# Minibinder substitutions against a DUF721 domain-containing protein

The target is a DUF721 domain-containing protein from Thermodesulfobacteriota, or possibly one domain of it.

Target sequence: MKTFRSAKDLRLFLKRFFRERLPGLPADFRLEVEVYSYRPPRAALRLPVHSEGNPARAHQVDRLVAELEREGLELEVFYLDDEAEALS

Starting binder sequence: MDVAELIRELGPSEALRRLADFVERNRSEANEKLYEKARRALERARELGPGTELAHYQLRKAKRLLARAFGDNRRAQEHLRRAFRDYVEAN

The predicted pose of the binder on its target:
């Protein structure tokens, strides 16, 4: 079980974790992290891309999320097309 | 096929079974428009074949639509999270 000292600690951990494990990301890739709580660790990950445009990357993100959930984190992932689907 | 049946076809895990049972028992509480959109996404995933990247996209979409269809129901959220995790790990 992973523990965190602050919201900043959790945010930095999540940004580093995904950057290190999603190879081939462009230099301007921006993972936005909204921390809801650091004890217990709960956060939203927002990717400024459409999941439909790269399904393989979305799948890999979900695999990494599953790994972190086994470590005790509760994570949600949002893409730009998630917002469009909700409005339609 | 209805949502519960489509979920059961995704795999043998207990989390998938519990989600399907939950959906079946709580069907009347779901937002109809969102539930139908989720059902269509599940059908598209079935047509695409398990394990394909496009099926994965449709399943992620269905999970989010079902989460919204049941609103603030914490049990629905928990069932969905666990079921999707099990599916992802198996595929």
């Amino acid at each position: 079980m992973k523990t965190f000292r602050s919201a900043k600690d959790l945010r930095l951990f999540l940004k580093r974790f995904f950057r290190e494990r999603l190879p081939g990301l462009p230099a301007d890739f921006r993972l936005e992290v909204e921390v809801y709580s650091y004890r217990p660790p709960r956060a939203a990950l927002r990717l400024p891309v459409h999941s439909e445009g790269n399904p393989a990357r979305a799948h890999q993100v979900d695999r990494l999320v599953a790994e972190l959930e086994r470590e005790g984190l509760e994570l949600e992932v949002f893409y730009l097309d998630d917002e469009a689907e909700a409005l339609s | 096929m209805d949502v519960a049946e489509l979920i059961r076809e995704l795999g043998p895990s207990e989390a998938l079974r519990r989600l399907a049972d939950f959906v079946e028992r709580n069907r009347s509480e779901a937002n109809e428009k969102l539930y139908e959109k989720a059902r269509r996404a599940l059908e598209r995933a079935r047509e695409l074949g398990p394990g394909t990247e496009l099926a994965h996209y449709q399943l992620r979409k269905a999970k989010r639509l079902l989460a919204r269809a049941f609103g603030d129901n914490r049990r629905a959220q928990e069932h969905l999270r666990r079921a999707f995790r099990d599916y992802v790990e198996a595929n």

All structures and outcomes described here are computed by a model, and none comes from an experiment.

Trial 1. K61Q replaces a lysine in binder helix 4 that lies against target E85 and forms a salt bridge with it. The variant scores below the starting design, which remains the reference, meaning the best design so far and the one each trial is built on. The model cannot place this variant on the target with confidence. Glutamine can hydrogen-bond but has no charge, so the loss of attraction to the glutamate is a likely cause.

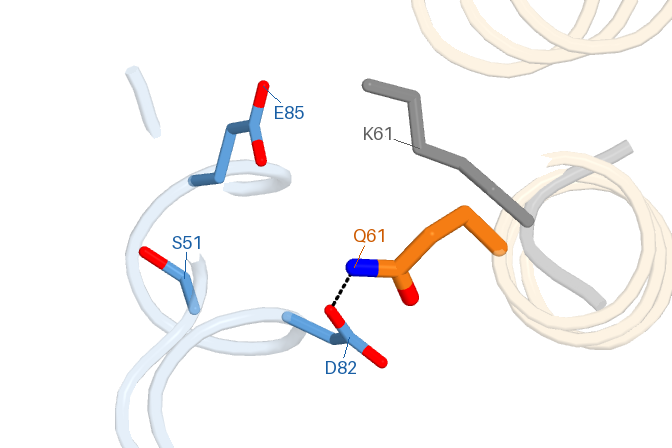
Binder substitution K61Q, with the old side chain in gray, the new one in orange, and target S51, D82 and E85 in blue. These views use one predicted model apiece and draw its polar contacts as dashes; the text goes by what most predictions agree on, which may be fewer bonds.

Trial 2. K61Y puts an aromatic ring in place of the same lysine, the partner of target E85. The calculation disfavors it and yields no reliable binding arrangement. Since neither a flexible amide nor a large ring stands in for lysine, the position probably depends on positive charge.

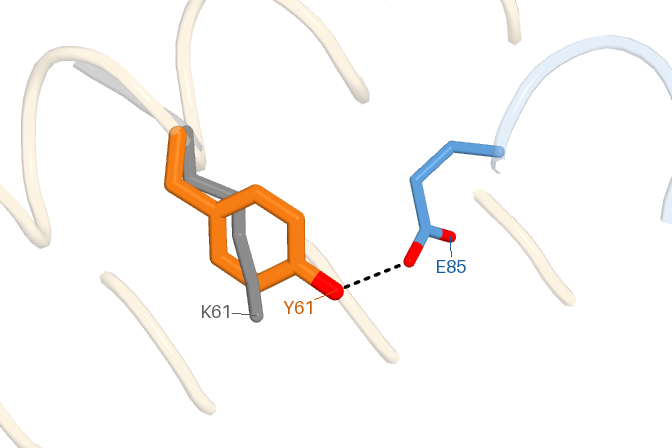
Binder substitution K61Y beside target E85.

Trial 3. R60N shortens a helix 4 arginine that hydrogen-bonds to target S51, rests against target Y79 and makes a salt bridge with target D82. By the model, the variant is less likely to bind than the reference, and its position on the target is uncertain. Asparagine is neutral and presumably too short to span the same partners.

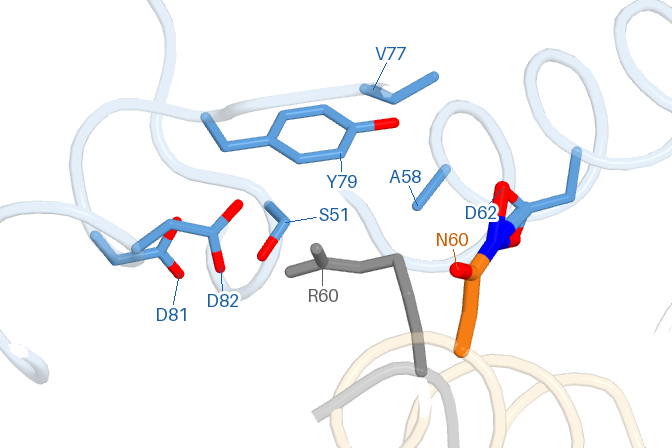
Binder substitution R60N among target residues including S51, Y79 and D82.

Trial 4. R81D reverses the charge of a helix 5 arginine that touches target E69 and pairs with its carboxylate. This is predicted to be harmful. No dependable complex emerges, but an aspartate here would face an acidic part of the target, plausibly turning attraction into repulsion.

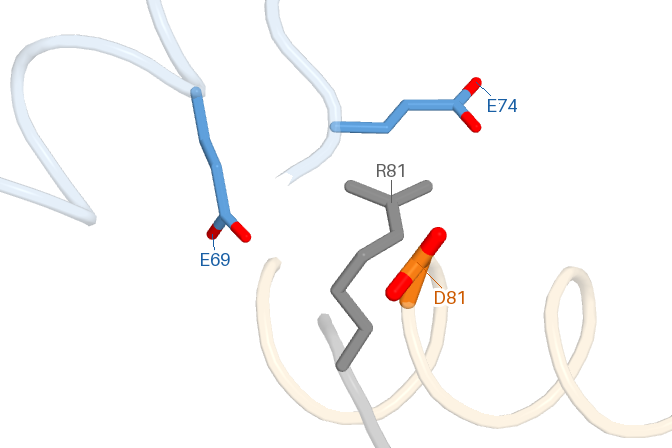
Binder substitution R81D near target E69 and E74.

Trial 5. R60A leaves only a methyl group where the binder's arginine reaches target S51, Y79 and D82. It scores below the reference, and the model does not settle on a placement. Together with R60N, this suggests that the site needs arginine's length, its charge or both, which a small side chain cannot supply whether polar or not.

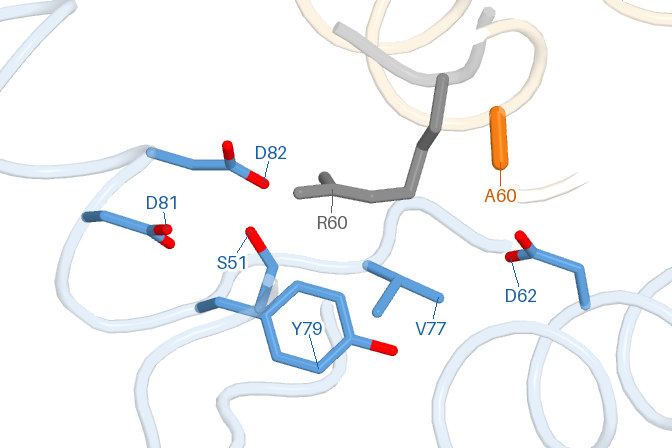
Binder substitution R60A with target S51, Y79, D82 and their neighbors.

Trial 6. E53Q/V88R changes both helix 4 and helix 5. Binder E53 lies against target P55, A56 and H59 and hydrogen-bonds to the histidine, while binder V88 contacts target D62 and R63. The pair is disfavored by the calculation, and the new contacts cannot be read with confidence. An arginine at binder position 88 might crowd or repel target R63, but the effects of the two substitutions cannot be separated.

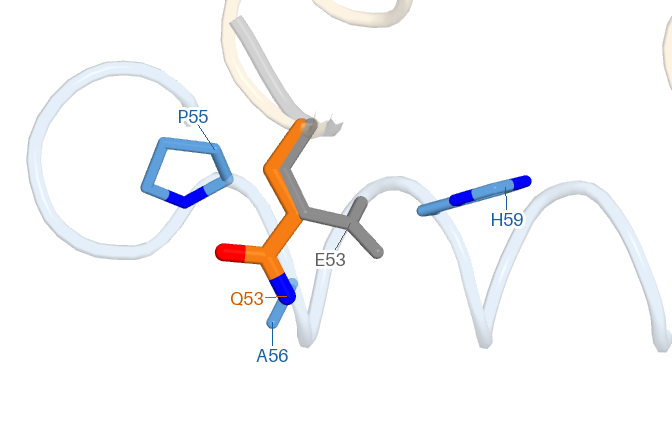
Binder substitution E53Q near target P55, A56 and H59, with the variant overlaid on the earlier design's pose.

Trial 7. E53L/L80A replaces the glutamate that meets target P55, A56 and H59, and trims a helix 5 leucine that has no consistent contact with the target. The combination is predicted to be harmless, with no gain, and is not carried forward. Binder L53 covers the same target residues without the hydrogen bond, and binder A80 makes no lasting contact. That hydrogen bond appears dispensable, although opposing effects of the substitutions could be cancelling.

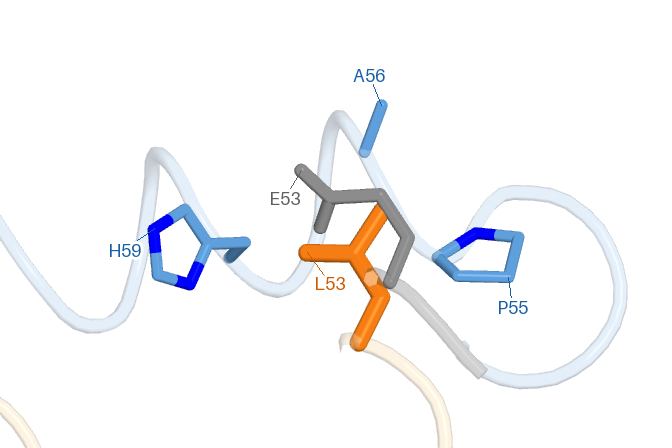
Binder substitution E53L against target P55, A56 and H59.

Trial 8. N91Y alters the binder's last residue, which sits in a loop and hydrogen-bonds through its backbone to target R63. The variant scores about level with the reference, which stays in place. Tyrosine keeps that bond, while elsewhere binder E53 loses touch with target P55. A contact made by the backbone depends little on the side chain, which may explain the tolerance.

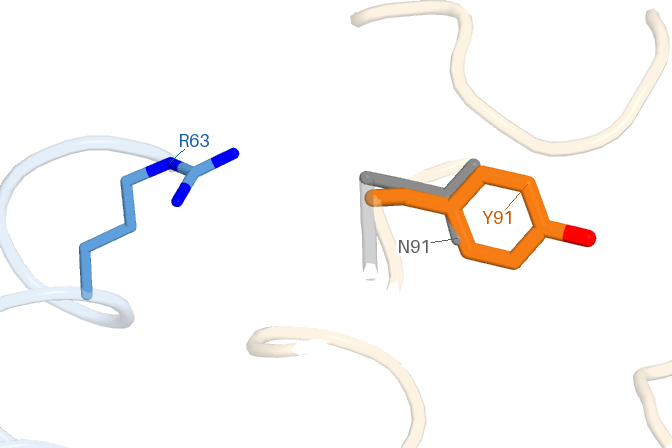
Binder substitution N91Y next to target R63.

Trial 9. Y57V exchanges a helix 4 tyrosine, which rests on target S51 and E52, for a small branched residue. By the model, this variant is far more likely to bind, and it becomes the reference. Valine retains those contacts and also reaches target P55. Binder K61 now lies against target E52 and forms salt bridges with it and with target D81. Meanwhile, binder R60 loses its hydrogen bond to target S51, and binder R81 its salt bridge to target E69. A reasonable inference is that the ring is too bulky here and that valine lets helix 4 fit more closely.

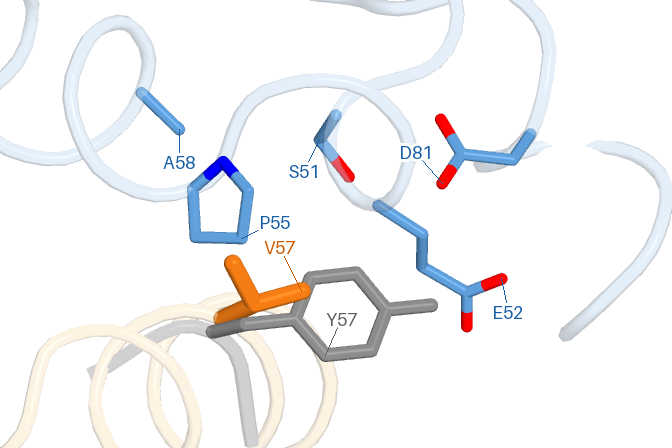
Binder substitution Y57V with target S51, E52, P55, A58 and D81.

Trial 10. E89R reverses the charge of a helix 5 glutamate that, in the new reference, touches target A66 and forms a salt bridge with target R70. The calculation strongly disfavors the change. The new arginine puts a positive charge close to target R70, so repulsion probably replaces attraction. Binder R81 gains a salt bridge with target E74, and binder R85 is no longer close to the like charge of target R70, but these shifts do not compensate.

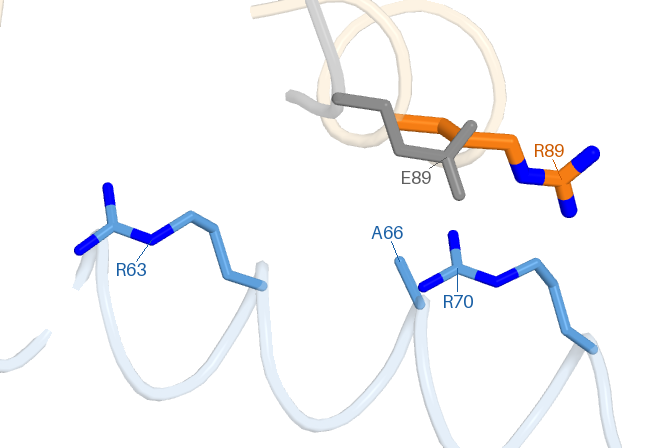
Binder substitution E89R facing target R63, A66 and R70.

Trial 11. R81W places tryptophan at a helix 5 position where the reference's arginine touches target E69 without a salt bridge. The result scores far below the reference, with no trustworthy placement. The arginine seems to matter even without a direct ion pair, perhaps through longer-range attraction to the acidic surface. The rigid indole may also fit poorly.

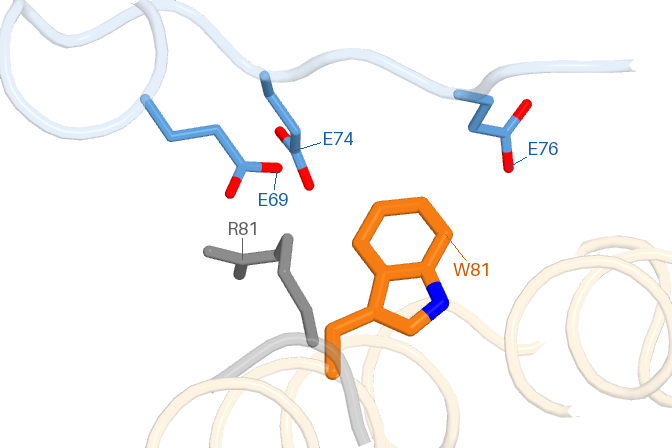
Binder substitution R81W near target E69, E74 and E76.

Trial 12. V88Y enlarges a helix 5 valine that sits against target D62 and R63 and makes a backbone hydrogen bond to the latter. It is predicted to be very harmful, and the model is unsure how the chains would meet. There may be room only for a compact side chain, a reading consistent with the earlier variant containing V88R.

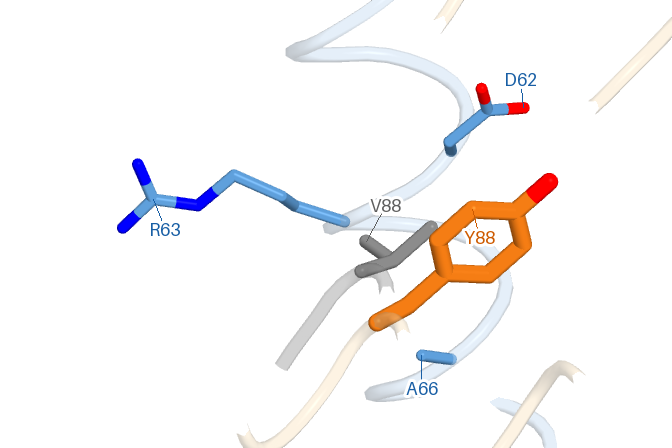
Binder substitution V88Y beside target D62, R63 and A66.

Trial 13. R60N/R85V removes an arginine from each of helices 4 and 5. Binder R60 contacts target Y79 and pairs with target D82. Binder R85 touches target A66 and pairs with target E69, though it also lies near the positive charge of target R70. The variant is much less likely to bind by the model, which offers no reliable complex. R60N is already disfavored alone in the starting design and could account for the drop, so the effect of R85V remains unknown.

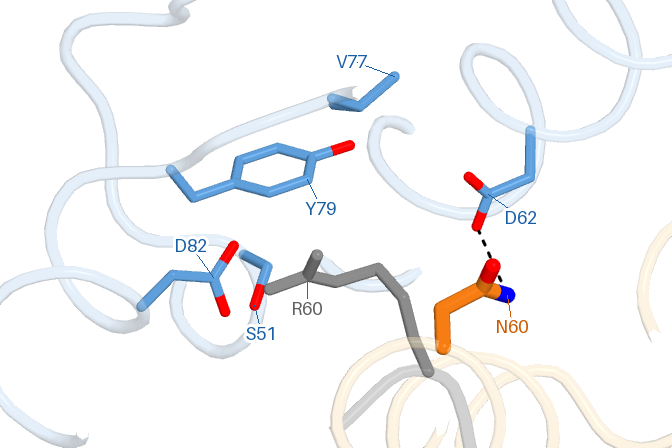
Binder substitution R60N with target S51, D62, V77, Y79 and D82.

Trial 14. E53L, this time alone, replaces the helix 4 glutamate, which now contacts target P55 and A56. The substitution is predicted to be helpful and joins Y57V in the reference. Leucine keeps those contacts and adds target H59, and binder R81 gains contact and a salt bridge with target E74. A nonpolar side chain likely suits this patch of proline, alanine and histidine better than a carboxylate does. The difference from trial 7 could reflect either the presence of Y57V or the absence of L80A.

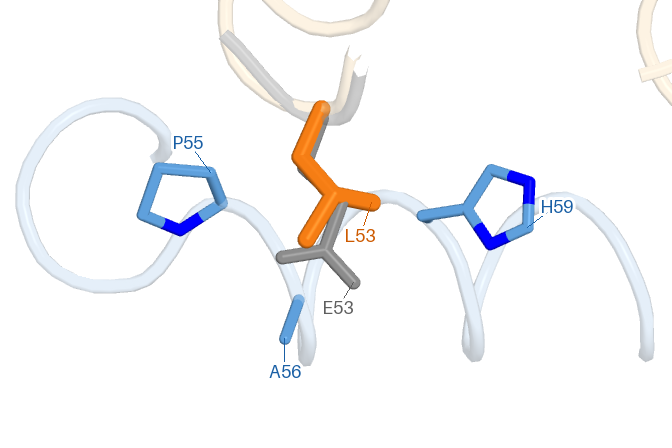
Binder substitution E53L alongside target P55, A56 and H59.

Trial 15. R81I puts a branched hydrocarbon in place of the arginine that now lies against target E69 and E74 and forms a salt bridge with the latter. The variant scores far below the reference and cannot be positioned with confidence. Aspartate, tryptophan and isoleucine are all disfavored here despite their different shapes, which points to the missing positive charge as the shared cause.

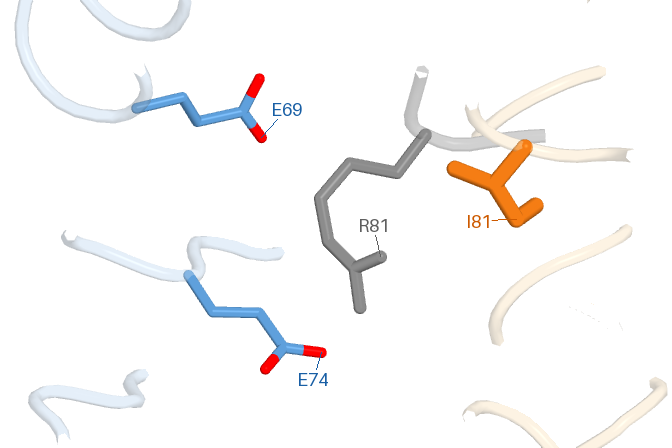
Binder substitution R81I opposite target E69 and E74.

Trial 16. R68K changes a helix 4 arginine that only grazes target D82, E83 and A86. The calculation shows no real preference, so the reference keeps arginine. Lysine rests against target A86. Both residues are long and positive, which probably makes them interchangeable at this lightly engaged position.

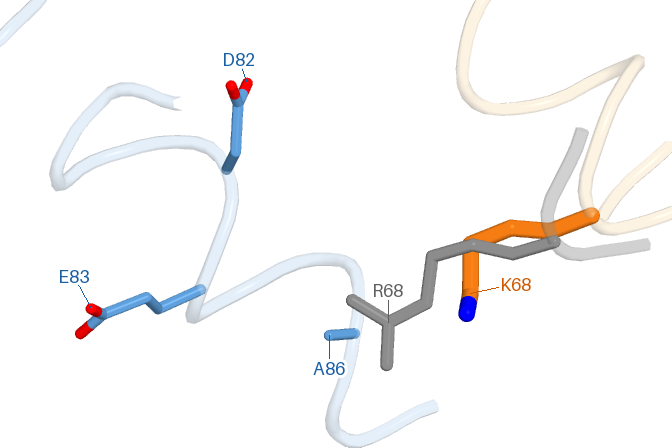
Binder substitution R68K near target D82, E83 and A86.

Trial 17. L53Y replaces the leucine covering target P55, A56 and H59 with a larger aromatic residue. The model makes this variant far less likely to bind. Tyrosine touches the same residues, so the local contacts do not explain the result. Elsewhere, binder K37 loses a hydrogen bond to the backbone of target A86, and binder R44 and K61 lose salt bridges to target E85 and D81, respectively, while binder R60 gains one with target D62. The ring may shift the binder enough to disturb distant contacts.

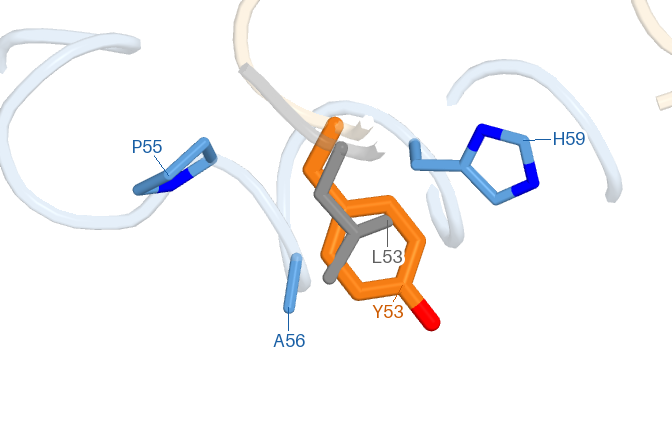
Binder substitution L53Y over target P55, A56 and H59.

Trial 18. R64I replaces a helix 4 arginine that pairs with target E76 and leans on target F78. It is predicted to be harmless but no better, and the reference is unchanged. Isoleucine contacts target D82 instead, and binder R68 picks up a salt bridge with target E83. Either the original ion pair contributes little or the new contacts make up for it.

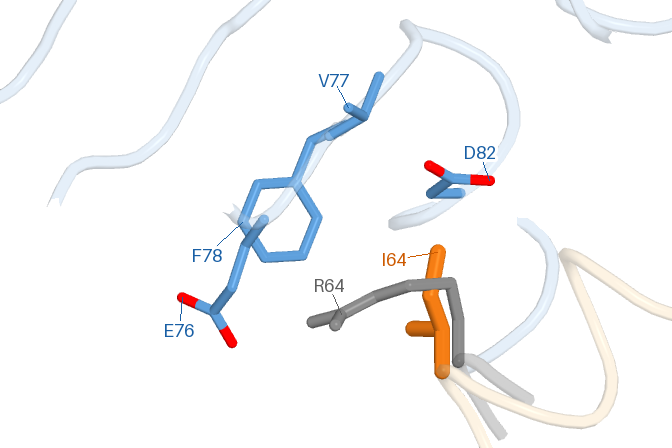
Binder substitution R64I with target E76, V77, F78 and D82.

Trial 19. A41K/R64A lengthens a helix 3 alanine that has no stable target contact and cuts back the arginine that meets target E76 and F78. The calculation favors the pair, and both substitutions enter the reference. Binder K41 forms a salt bridge with target E85 as binder R44 loses its own, and binder A64 just brushes target D82. Binder R60 and K61 gain contact with target S51 and E85, respectively, while binder K37 no longer rests against target S88. The lysine may be better placed to meet the glutamate, and the alanine may give its neighbors room, but neither substitution is tested alone.

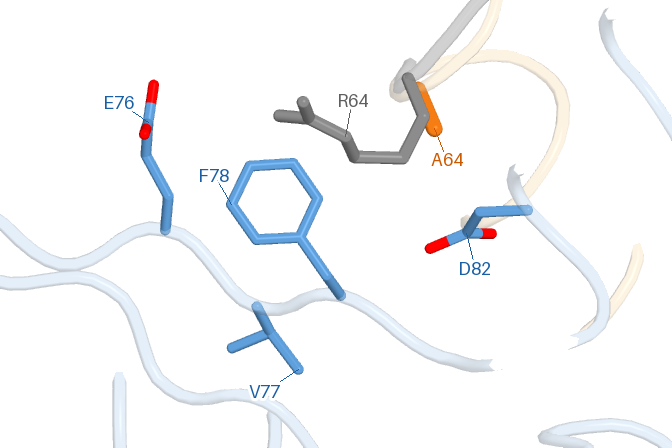
Binder substitution R64A beside target E76, V77, F78 and D82.

The best design overall is the one from trial 19, which carries A41K/E53L/Y57V/R64A. It scores far above the starting design, and its interface is predicted with confidence.

Final binder sequence: MDVAELIRELGPSEALRRLADFVERNRSEANEKLYEKARRKLERARELGPGTLLAHVQLRKAKALLARAFGDNRRAQEHLRRAFRDYVEAN

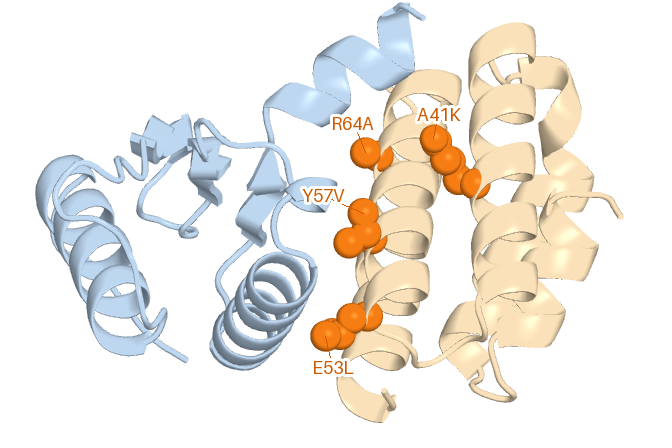
The whole final complex, with the target in pale blue, the binder in pale orange and the side chains that differ from the start as orange spheres.

Against this target, the predictions favor a binder whose helices 4 and 5 bring long, positive side chains to the acidic surface. The best-supported examples are binder R60 at target D82, binder K61 at target E52 and E85, and binder R81 at target E74. Every replacement tried at these positions is disfavored. Opposite target R70 the preference reverses, with glutamate strongly favored over arginine at binder position 89.

For close packing, the predictions favor aliphatic residues of modest size: binder L53 against target A56 and H59, binder V57 against target S51, E52 and P55, and binder V88 against target D62 and R63. Tyrosine scores far lower at each of these positions.

Binder K37 and K41 also engage the target's C-terminal end in the final model, binder H56 and F84 meet target D62, and binder R85 pairs with target E69, although no trial isolates their contributions. Binder positions 64, 68 and 91 tolerate the substitutions tried. By the model, the changes to avoid are removing the positive charge at binder positions 60, 61 or 81, putting one at position 89, and crowding positions 53, 57 or 88 with a bulky ring.